The target is a bacterial phosphoserine aminotransferase.

Target sequence: MNSAYLHITMNKTIEGSRYTTIPEVDSTPLVADLTSEILSRKLDLQRFSMLYAGAQKNLGPAGVTVAIIRENWLEKASKKIPEIMRYETFAKNKSLYNTPPVHTIYLMNLVLKWVVKQGGVEQLEHQNSEKSGLIYDVIDASGGFYQGIIEVNDRSHMNITWRMANEGIERQFIEESEANGFEGLARYRSVGGLRASAYNAVSYEACQALADFMIDFARRNG

Starting minibinder: ERYFFDELKKLVKPLFGQDPKDFEVEEEDDEVIIRPKDGDSRFTMKIIEDEDGNIFIFIFYRN

Co-folded model of the target and the binder:
């Protein structure tokens, strides 16, 4: 029969949440999807039997999946690993890839060299906390004009989500944000609200510009 | 082809802090295996390309 394991998604892009504390699992193998946060914070590899991520958010181009697997779990689960990774890849990537394999690896190498030059994952974690903090600080200081969706302790540093009093003011926010050069702040229509995605390569200045815009918008409309 | 294996070996530096010269490349059918020459590293890397062109990089580690 199948091996029993616990599967979690460490950072949930749609909700804007993340696991701040890894669930305690005694003997149960822990498998984690890191696609939206790989390289964004330090994680204790020893807590996991398997970690995996598609590369397209923080690691490189689409069409690459990386998996880190503890050898002792590999002996128990070797038949399942390709299926886990293939299923997740198909579910997330329906487009044909035109990038030749050598160029794909080359681009991933450039991203990894950039990570090293930034000071590694520890430095990126610090920078990501500061970047997301710019936006969360505005939300929290707005007197309710911006309404955080996720409990403070569960807030993602990659995907910041919020709502406003009604859909009318949210549409106005989206329109003005686009006019000021911000893109992709509308969440899926089925969930509504706003989302800013501040992956590793998004600059502090870009996040500050968004925070400044949010302050100005609240002053003009609040 | 040779550039692909060279790029793959270069990954060991940022990923593992290891010199690519200490690793060897072994190719079997549609699998590429990169492992330490002396067995000192805690890491072994296997690369697979599926029939749709997706690349999977497996990093196996031991304490």
């Amino acid at each position: 029969m199948n091996s029993a394991y616990l599967h979690i998604t460490m950072n949930k892009t749609i909700e804007g949440s993340r696991y701040t504390t890894i669930p305690e699992v005694d003997s149960t193998p822990l498998v984690a999807d890191l696609t939206s946060e790989i390289l964004s914070r330090k994680l204790d590899l020893q807590r996991f039997s398997m970690l995996y991520a598609g590369a397209q958010k923080n690691l490189g181009p689409a069409g690459v999946t990386v998996a880190i697997i503890r050898e002792n779990w590999l002996e128990k689960a070797s038949k399942k690993i390709p299926e886990i990774m293939r299923y997740e890849t198909f579910a997330k990537n329906k487009s044909l890839y035109n990038t030749p394999p050598v160029h794909t690896i080359y681009l991933m190498n450039l991203v990894l060299k950039w990570v090293v030059k930034q000071g590694g994952v520890e430095q990126l974690e610090h920078q990501n906390s500061e970047k997301s903090g710019l936006i969360y600080d505005v939300i929290d200081a707005s007197g309710g004009f911006y309404q955080g969706i996720i409990e403070v302790n569960d807030r993602s540093h990659m995907n910041i989500t919020w709502r406003m009093a009604n859909e009318g003011i949210e549409r106005q926010f989206i329109e003005e944000s686009e006019a000021n050069g911000f893109e992709g702040l509308a969440r899926y229509r089925s969930v509504g609200g706003l989302r800013a995605s501040a992956y590793n390569a998004v600059s502090y200045e870009a996040c500050q510009a968004l925070a400044d815009f949010m302050i100005d918008f609240a002053r003009r409309n609040g | 082809e040779r550039y692909f294996f060279d790029e793959l070996k270069k990954l060991v530096k940022p990923l593992f802090g290891q010199d690519p010269k200490d690793f060897e490349v072994e190719e079997e059918d549609d699998e590429v295996i990169i492992r330490p020459k002396d067995g000192d590293s805690r890491f072994t890397m296997k690369i697979i390309e599926d029939e749709d062109g997706n690349i999977f990089i497996f990093i196996f580690y031991r304490n």

All structures and binding changes here come from a computational model, and none is measured.

## Round 1

Does Leu8→Tyr/Lys10→Arg/Leu15→Ala make this binder stickier? No, it is predicted to be less sticky, so the starting design remains the running best.

Tyr8 rests against target Ile105 as leucine did, and position 10 still only grazes target Asn109. The short Ala15, however, gives up leucine's contact with target Leu112, and binder Glu7 loses its hydrogen bonds to Asn109. Either loss may contribute.

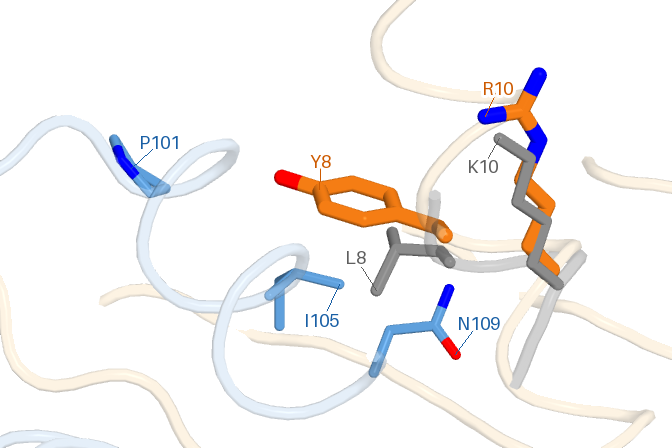
Leu8→Tyr/Lys10→Arg near target Ile105 and Asn109, with old side chains gray, new ones orange and target residues blue. The close-ups each come from a single predicted structure, whose polar contacts are dashed; the discussion ignores those that don't recur across predictions.

## Round 2

How would Leu8→Lys/Lys10→Val/Ile55→Glu change engagement with the target? It weakens predicted engagement sharply and is dropped.

The variant cannot be placed reliably, so only the old contacts offer clues. Binder Leu8 meets target Ile105, while Ile55, on the binder's fourth strand, nestles among target Val64, Pro101, Thr104 and Ile105. Burying charges in this largely nonpolar patch is probably costly.

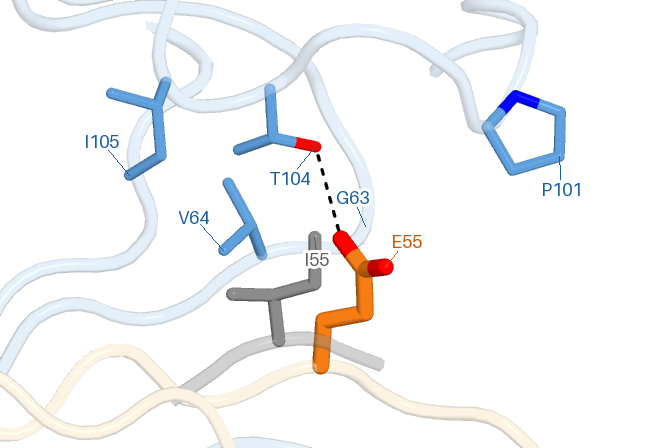
Ile55→Glu beside target Val64, Pro101, Thr104 and Ile105.

## Round 3

How would binding shift with Tyr3→Met/Ile57→Thr/Phe60→Gln? It is expected to weaken greatly, and the starting design stays.

No dependable pose emerges. Binder Tyr3 is peripheral, but Ile57 lies against target Val64, Val66 and Met108, and binder Phe60 covers target Ile69 and Leu74. Polar replacements likely suit these greasy surfaces poorly.

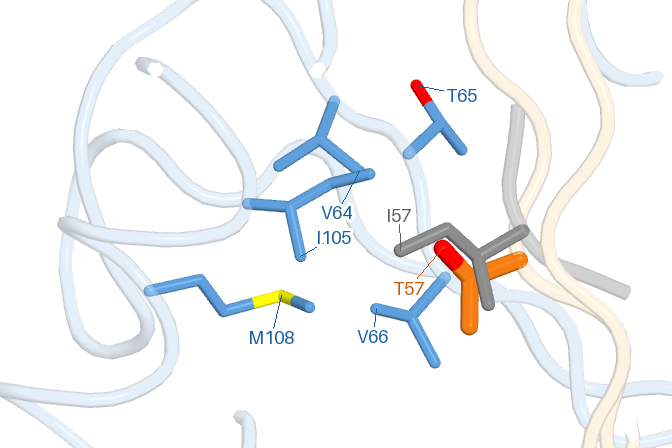
Ile57→Thr with target Val64, Val66 and Met108.

## Round 4

Does Glu7→His/Ile57→Pro/Phe58→Tyr sacrifice binding strength? Yes, much of the predicted strength goes, and the set is discarded.

The backbone of binder Ile57 hydrogen-bonds to target Thr65 and Ala67, pairing strand with strand. Proline lacks the amide hydrogen this pairing needs. That makes it the leading suspect, though the variant has no trustworthy pose to inspect.

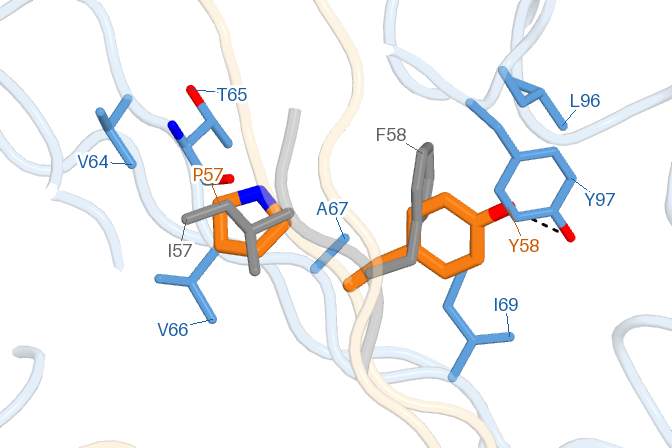
Ile57→Pro/Phe58→Tyr alongside target Thr65, Val66 and Ala67.

## Round 5

Does Leu8→Met/Pro14→Leu/Pro20→Arg hurt binding? No, the model says it helps, and this becomes the running best.

In the binder's helix, Pro14 touches target Leu112, whereas Leu14 reaches target Val115 and Val116 in a shifted pose. Leucine plausibly offers both a steadier helix and more nonpolar surface. Met8 only brushes target Met108, and Arg20 makes no lasting contact, but the three effects cannot be separated.

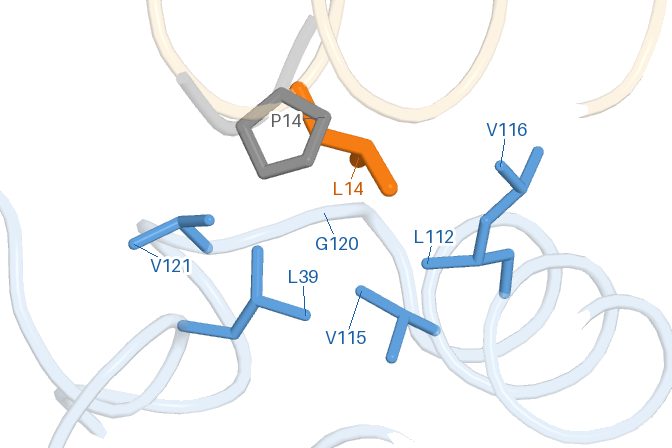
Pro14→Leu near target Leu112, Val115 and Val116, with the old binder laid onto the new pose.

## Round 6

Does Phe5→Tyr/Ile48→Tyr/Phe58→Ile raise, lower or preserve binding? It roughly preserves predicted binding and is not carried forward.

Tyr5 swaps packing against target Tyr97 for a hydrogen bond. Tyr48 moves from target Ala91 to Phe90, Asn93 and Ser95, while Ile58 trades a broad target patch, including Ala67 and Met85, for Phe90. Gains and losses may cancel.

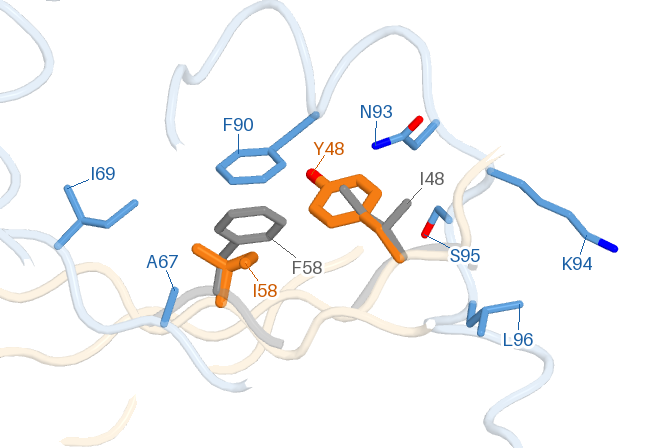
Ile48→Tyr/Phe58→Ile with target Ala67, Phe90, Asn93 and Ser95.

## Round 7

Does Leu11→Val/Leu14→Lys/Asp50→Asn make the binder stickier? No, it is modelled as far less sticky, and the running best stands.

Before the change, binder Leu11 meets target Leu112, and binder Asp50 meets target Tyr87. The new pose is uncertain, but Lys14 would bring a charge to target Val115 and Val116, a likely mismatch.

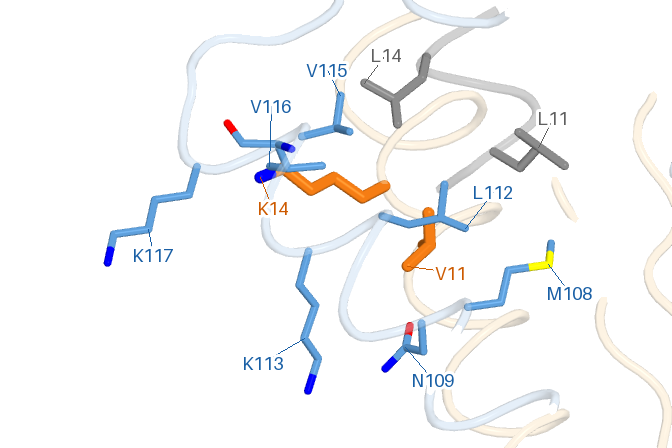
Leu11→Val/Leu14→Lys near target Leu112, Val115 and Val116, with the variant laid onto the earlier pose.

## Round 8

How would Tyr61→Phe/Asn63→Asp change engagement? It strengthens computed engagement, giving a new running best.

Without the hydroxyl, Phe61 loses side-chain hydrogen bonds to target Phe48 and Arg70, yet it keeps the ring packing and backbone pairing and adds target Gln46. Asp63 forms a salt bridge with Arg70, which asparagine hardly reached. Either substitution could account for the gain.

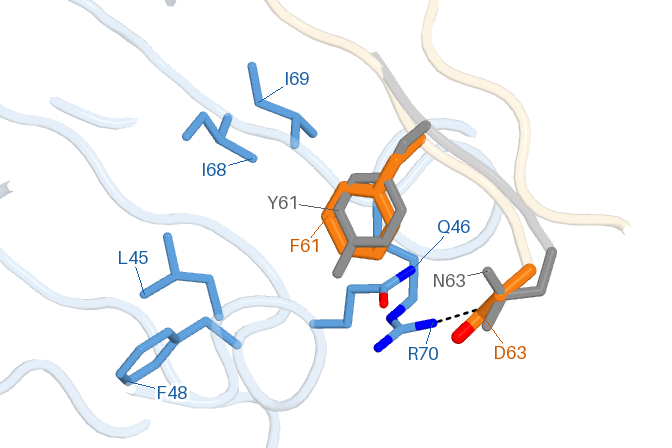
Tyr61→Phe/Asn63→Asp beside target Gln46, Phe48 and Arg70.

## Round 9

How would binding shift with Glu7→Asp/Leu14→Glu/Phe60→Val? It is predicted to fall steeply, so none of these is kept.

The model finds no convincing placement. Glu14 would put a charge against target Leu112, Val115 and Val116, echoing the lysine tried there. Val60 may also be too small to replace the ring lying on target Ile69, Glu71 and Leu74.

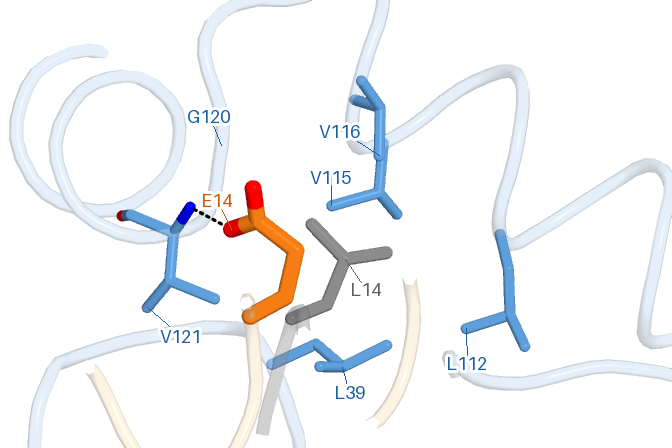
Leu14→Glu with target Leu112, Val115 and Val116.

## Round 10

Does Asp6→Tyr/Val32→Leu/Asp63→Asn sacrifice binding strength? No, predicted strength improves, and the variant takes over as the running best.

Positions 6 and 32 make no stable target contact before or after, and restoring Asn63 removes the salt bridge to target Arg70, so direct contacts do not explain the gain. The effect may be indirect: binder Phe4 picks up target Tyr106 and Asn109, and binder Met8 gains target Ile105.

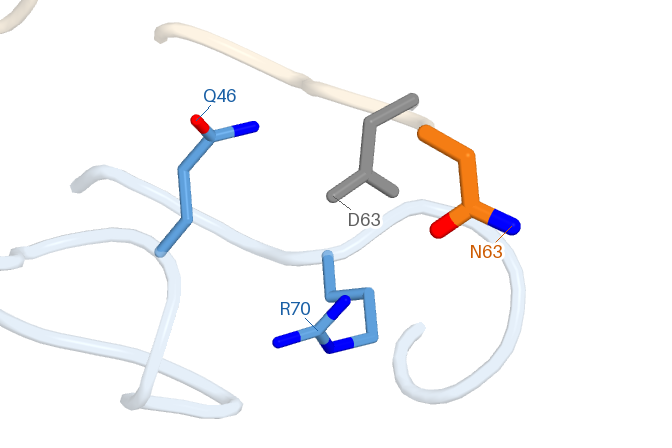
Asp63→Asn near target Gln46 and Arg70.

## Round 11

Does Asp19→Leu/Ile55→Thr hurt binding? Yes, modelled binding suffers badly, and the pair is rejected.

Leu19 gains contact with target Leu45, and Thr55 keeps isoleucine's partners. The pose moves, however, and binder Phe4 and Met8 lose their recent gains. A polar hydroxyl beside target Val64 and Pro101 may be unfavorable even when the contacts look alike.

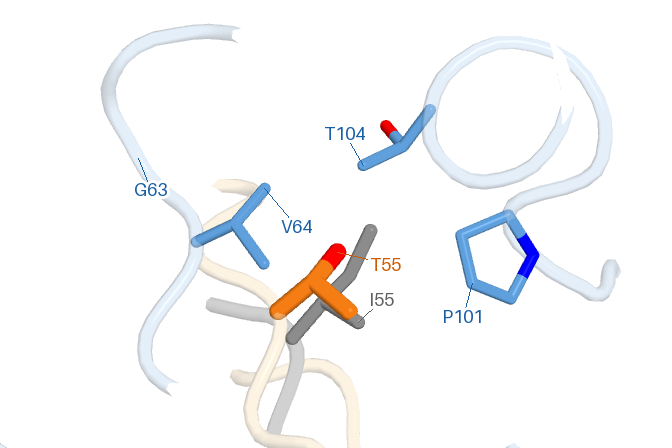
Ile55→Thr among target Gly63, Val64, Pro101 and Thr104.

## Round 12

Does Gly17→Gln/Val25→Glu/Thr44→Ile raise, lower or preserve binding? It lowers predicted binding, leaving the running best in place.

Loop residue Gln17 newly reaches target Lys42, while positions 25 and 44 still make little or no contact. Elsewhere, binder Leu14 loses target Leu112 and binder Ile47 loses target Ile105, perhaps outweighing the addition.

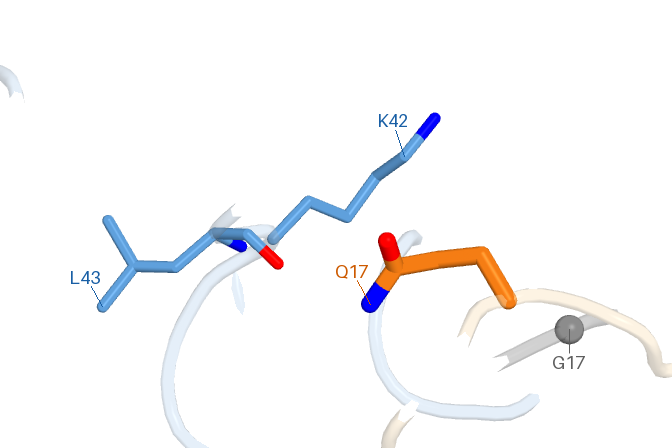
Gly17→Gln beside target Lys42 and Leu43.

## Round 13

Does Ile55→Asn/Phe56→Ile/Phe61→Ser make the binder stickier? No, it is computed to be much less sticky and is set aside.

Backbone pairing survives in a shifted pose, but Asn55 loses target Val64 and Thr104, and Ser61 loses the ring's packing around target Ile68. Ile56 exchanges target Phe90 for Met85. Strand pairing alone appears insufficient.

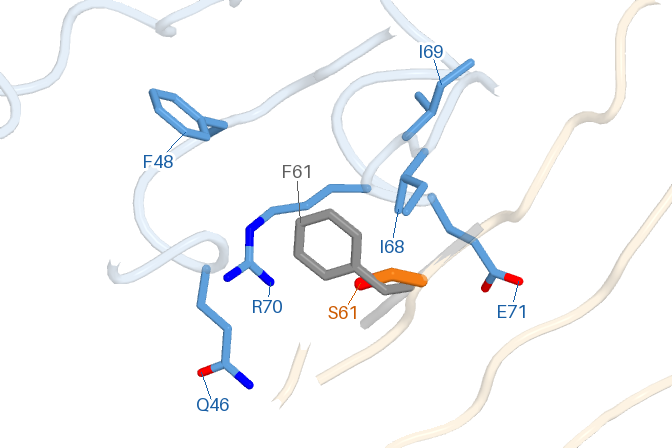
Phe61→Ser with target Gln46, Ile68, Ile69 and Arg70.

## Round 14

How would Glu1→Ile/Leu14→Tyr/Asp19→Met change engagement? It greatly weakens predicted engagement, so the running best holds.

Ile1 and Met19 have no settled partners. As the binder shifts, Tyr14 leaves target Leu39, Val115 and Val116 for Asn109 and Lys113, retaining Leu112. The bulky ring probably cannot fit where leucine sits.

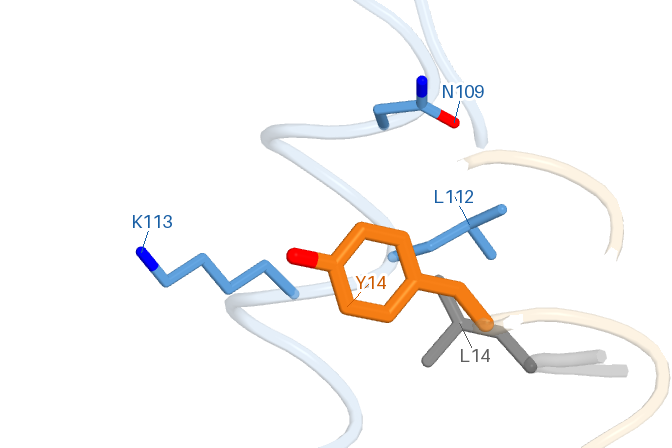
Leu14→Tyr near target Asn109, Leu112 and Lys113, with the old binder laid onto the new pose.

## Round 15

How would binding shift with Gln18→Asn/Ile47→Leu? It is expected to stay about level, and the pair is not adopted.

Asn18 gives up only a glancing touch on target Lys42. Leu47, similar to isoleucine in size and chemistry, keeps target Ile105 and adds a backbone hydrogen bond to target Leu96, with no evident net benefit.

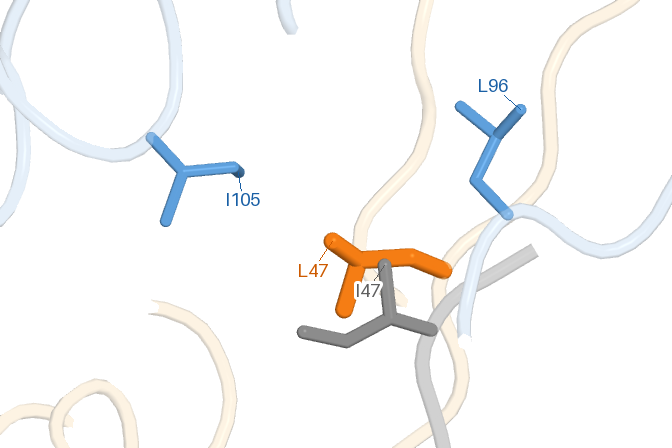
Ile47→Leu with target Leu96 and Ile105.

## Round 16

Does Phe4→Asp/Gln18→Leu sacrifice binding strength? No, predicted strength is about preserved, and the running best is unchanged.

Asp4 loses the ring's contacts with target Val102 and Tyr106, and Leu18 finds no steady partner. That packing may be dispensable, or a new contact between binder Leu15 and target Ile68 may compensate.

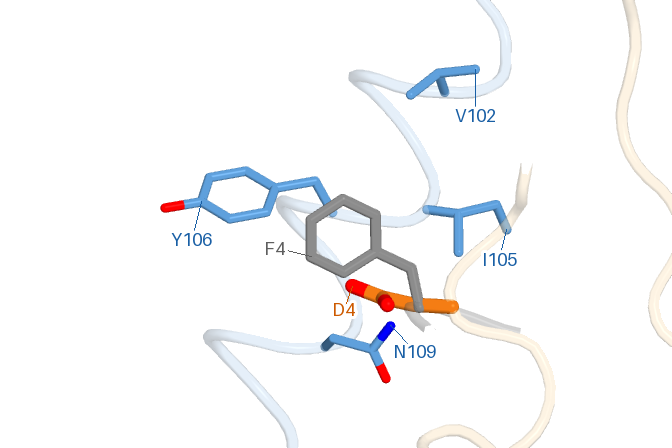
Phe4→Asp near target Val102, Tyr106 and Asn109.

## What the target wants

The best design overall comes from round 10 and is predicted to bind far better than the start. It carries Asp6→Tyr/Leu8→Met/Pro14→Leu/Pro20→Arg/Val32→Leu/Tyr61→Phe.

Final sequence: ERYFFYEMKKLVKLLFGQDRKDFEVEEEDDELIIRPKDGDSRFTMKIIEDEDGNIFIFIFFRN

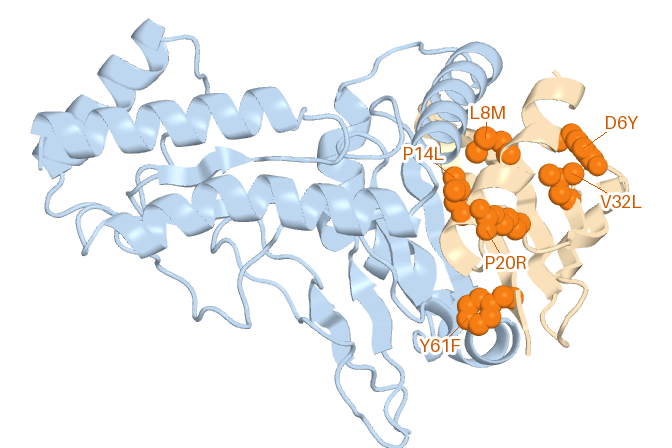
The final complex, with the target pale blue, the binder pale orange and side chains that differ from the start as orange spheres.

The predictions favor a binder strand, residues 55 to 61, that pairs with the target backbone from Gly63 to Glu71 and carries substantial nonpolar side chains: isoleucine at 55, 57 and 59, and phenylalanine at 60 and 61. They also favor an aliphatic helix face of Met8, Leu11, Leu14 and Leu15, with Leu14 against target Leu39, Leu112, Val115 and Val116. Binder positions 4, 18 and 47 look more forgiving, and the salt bridge from position 63 seems optional.

Because the substitutions come in groups, blame for any single one is an inference. Still, the predictions argue against polar residues at binder positions 55 and 57, proline in the pairing strand, removing the rings at 60 or 61, and a charge or bulky ring at 14.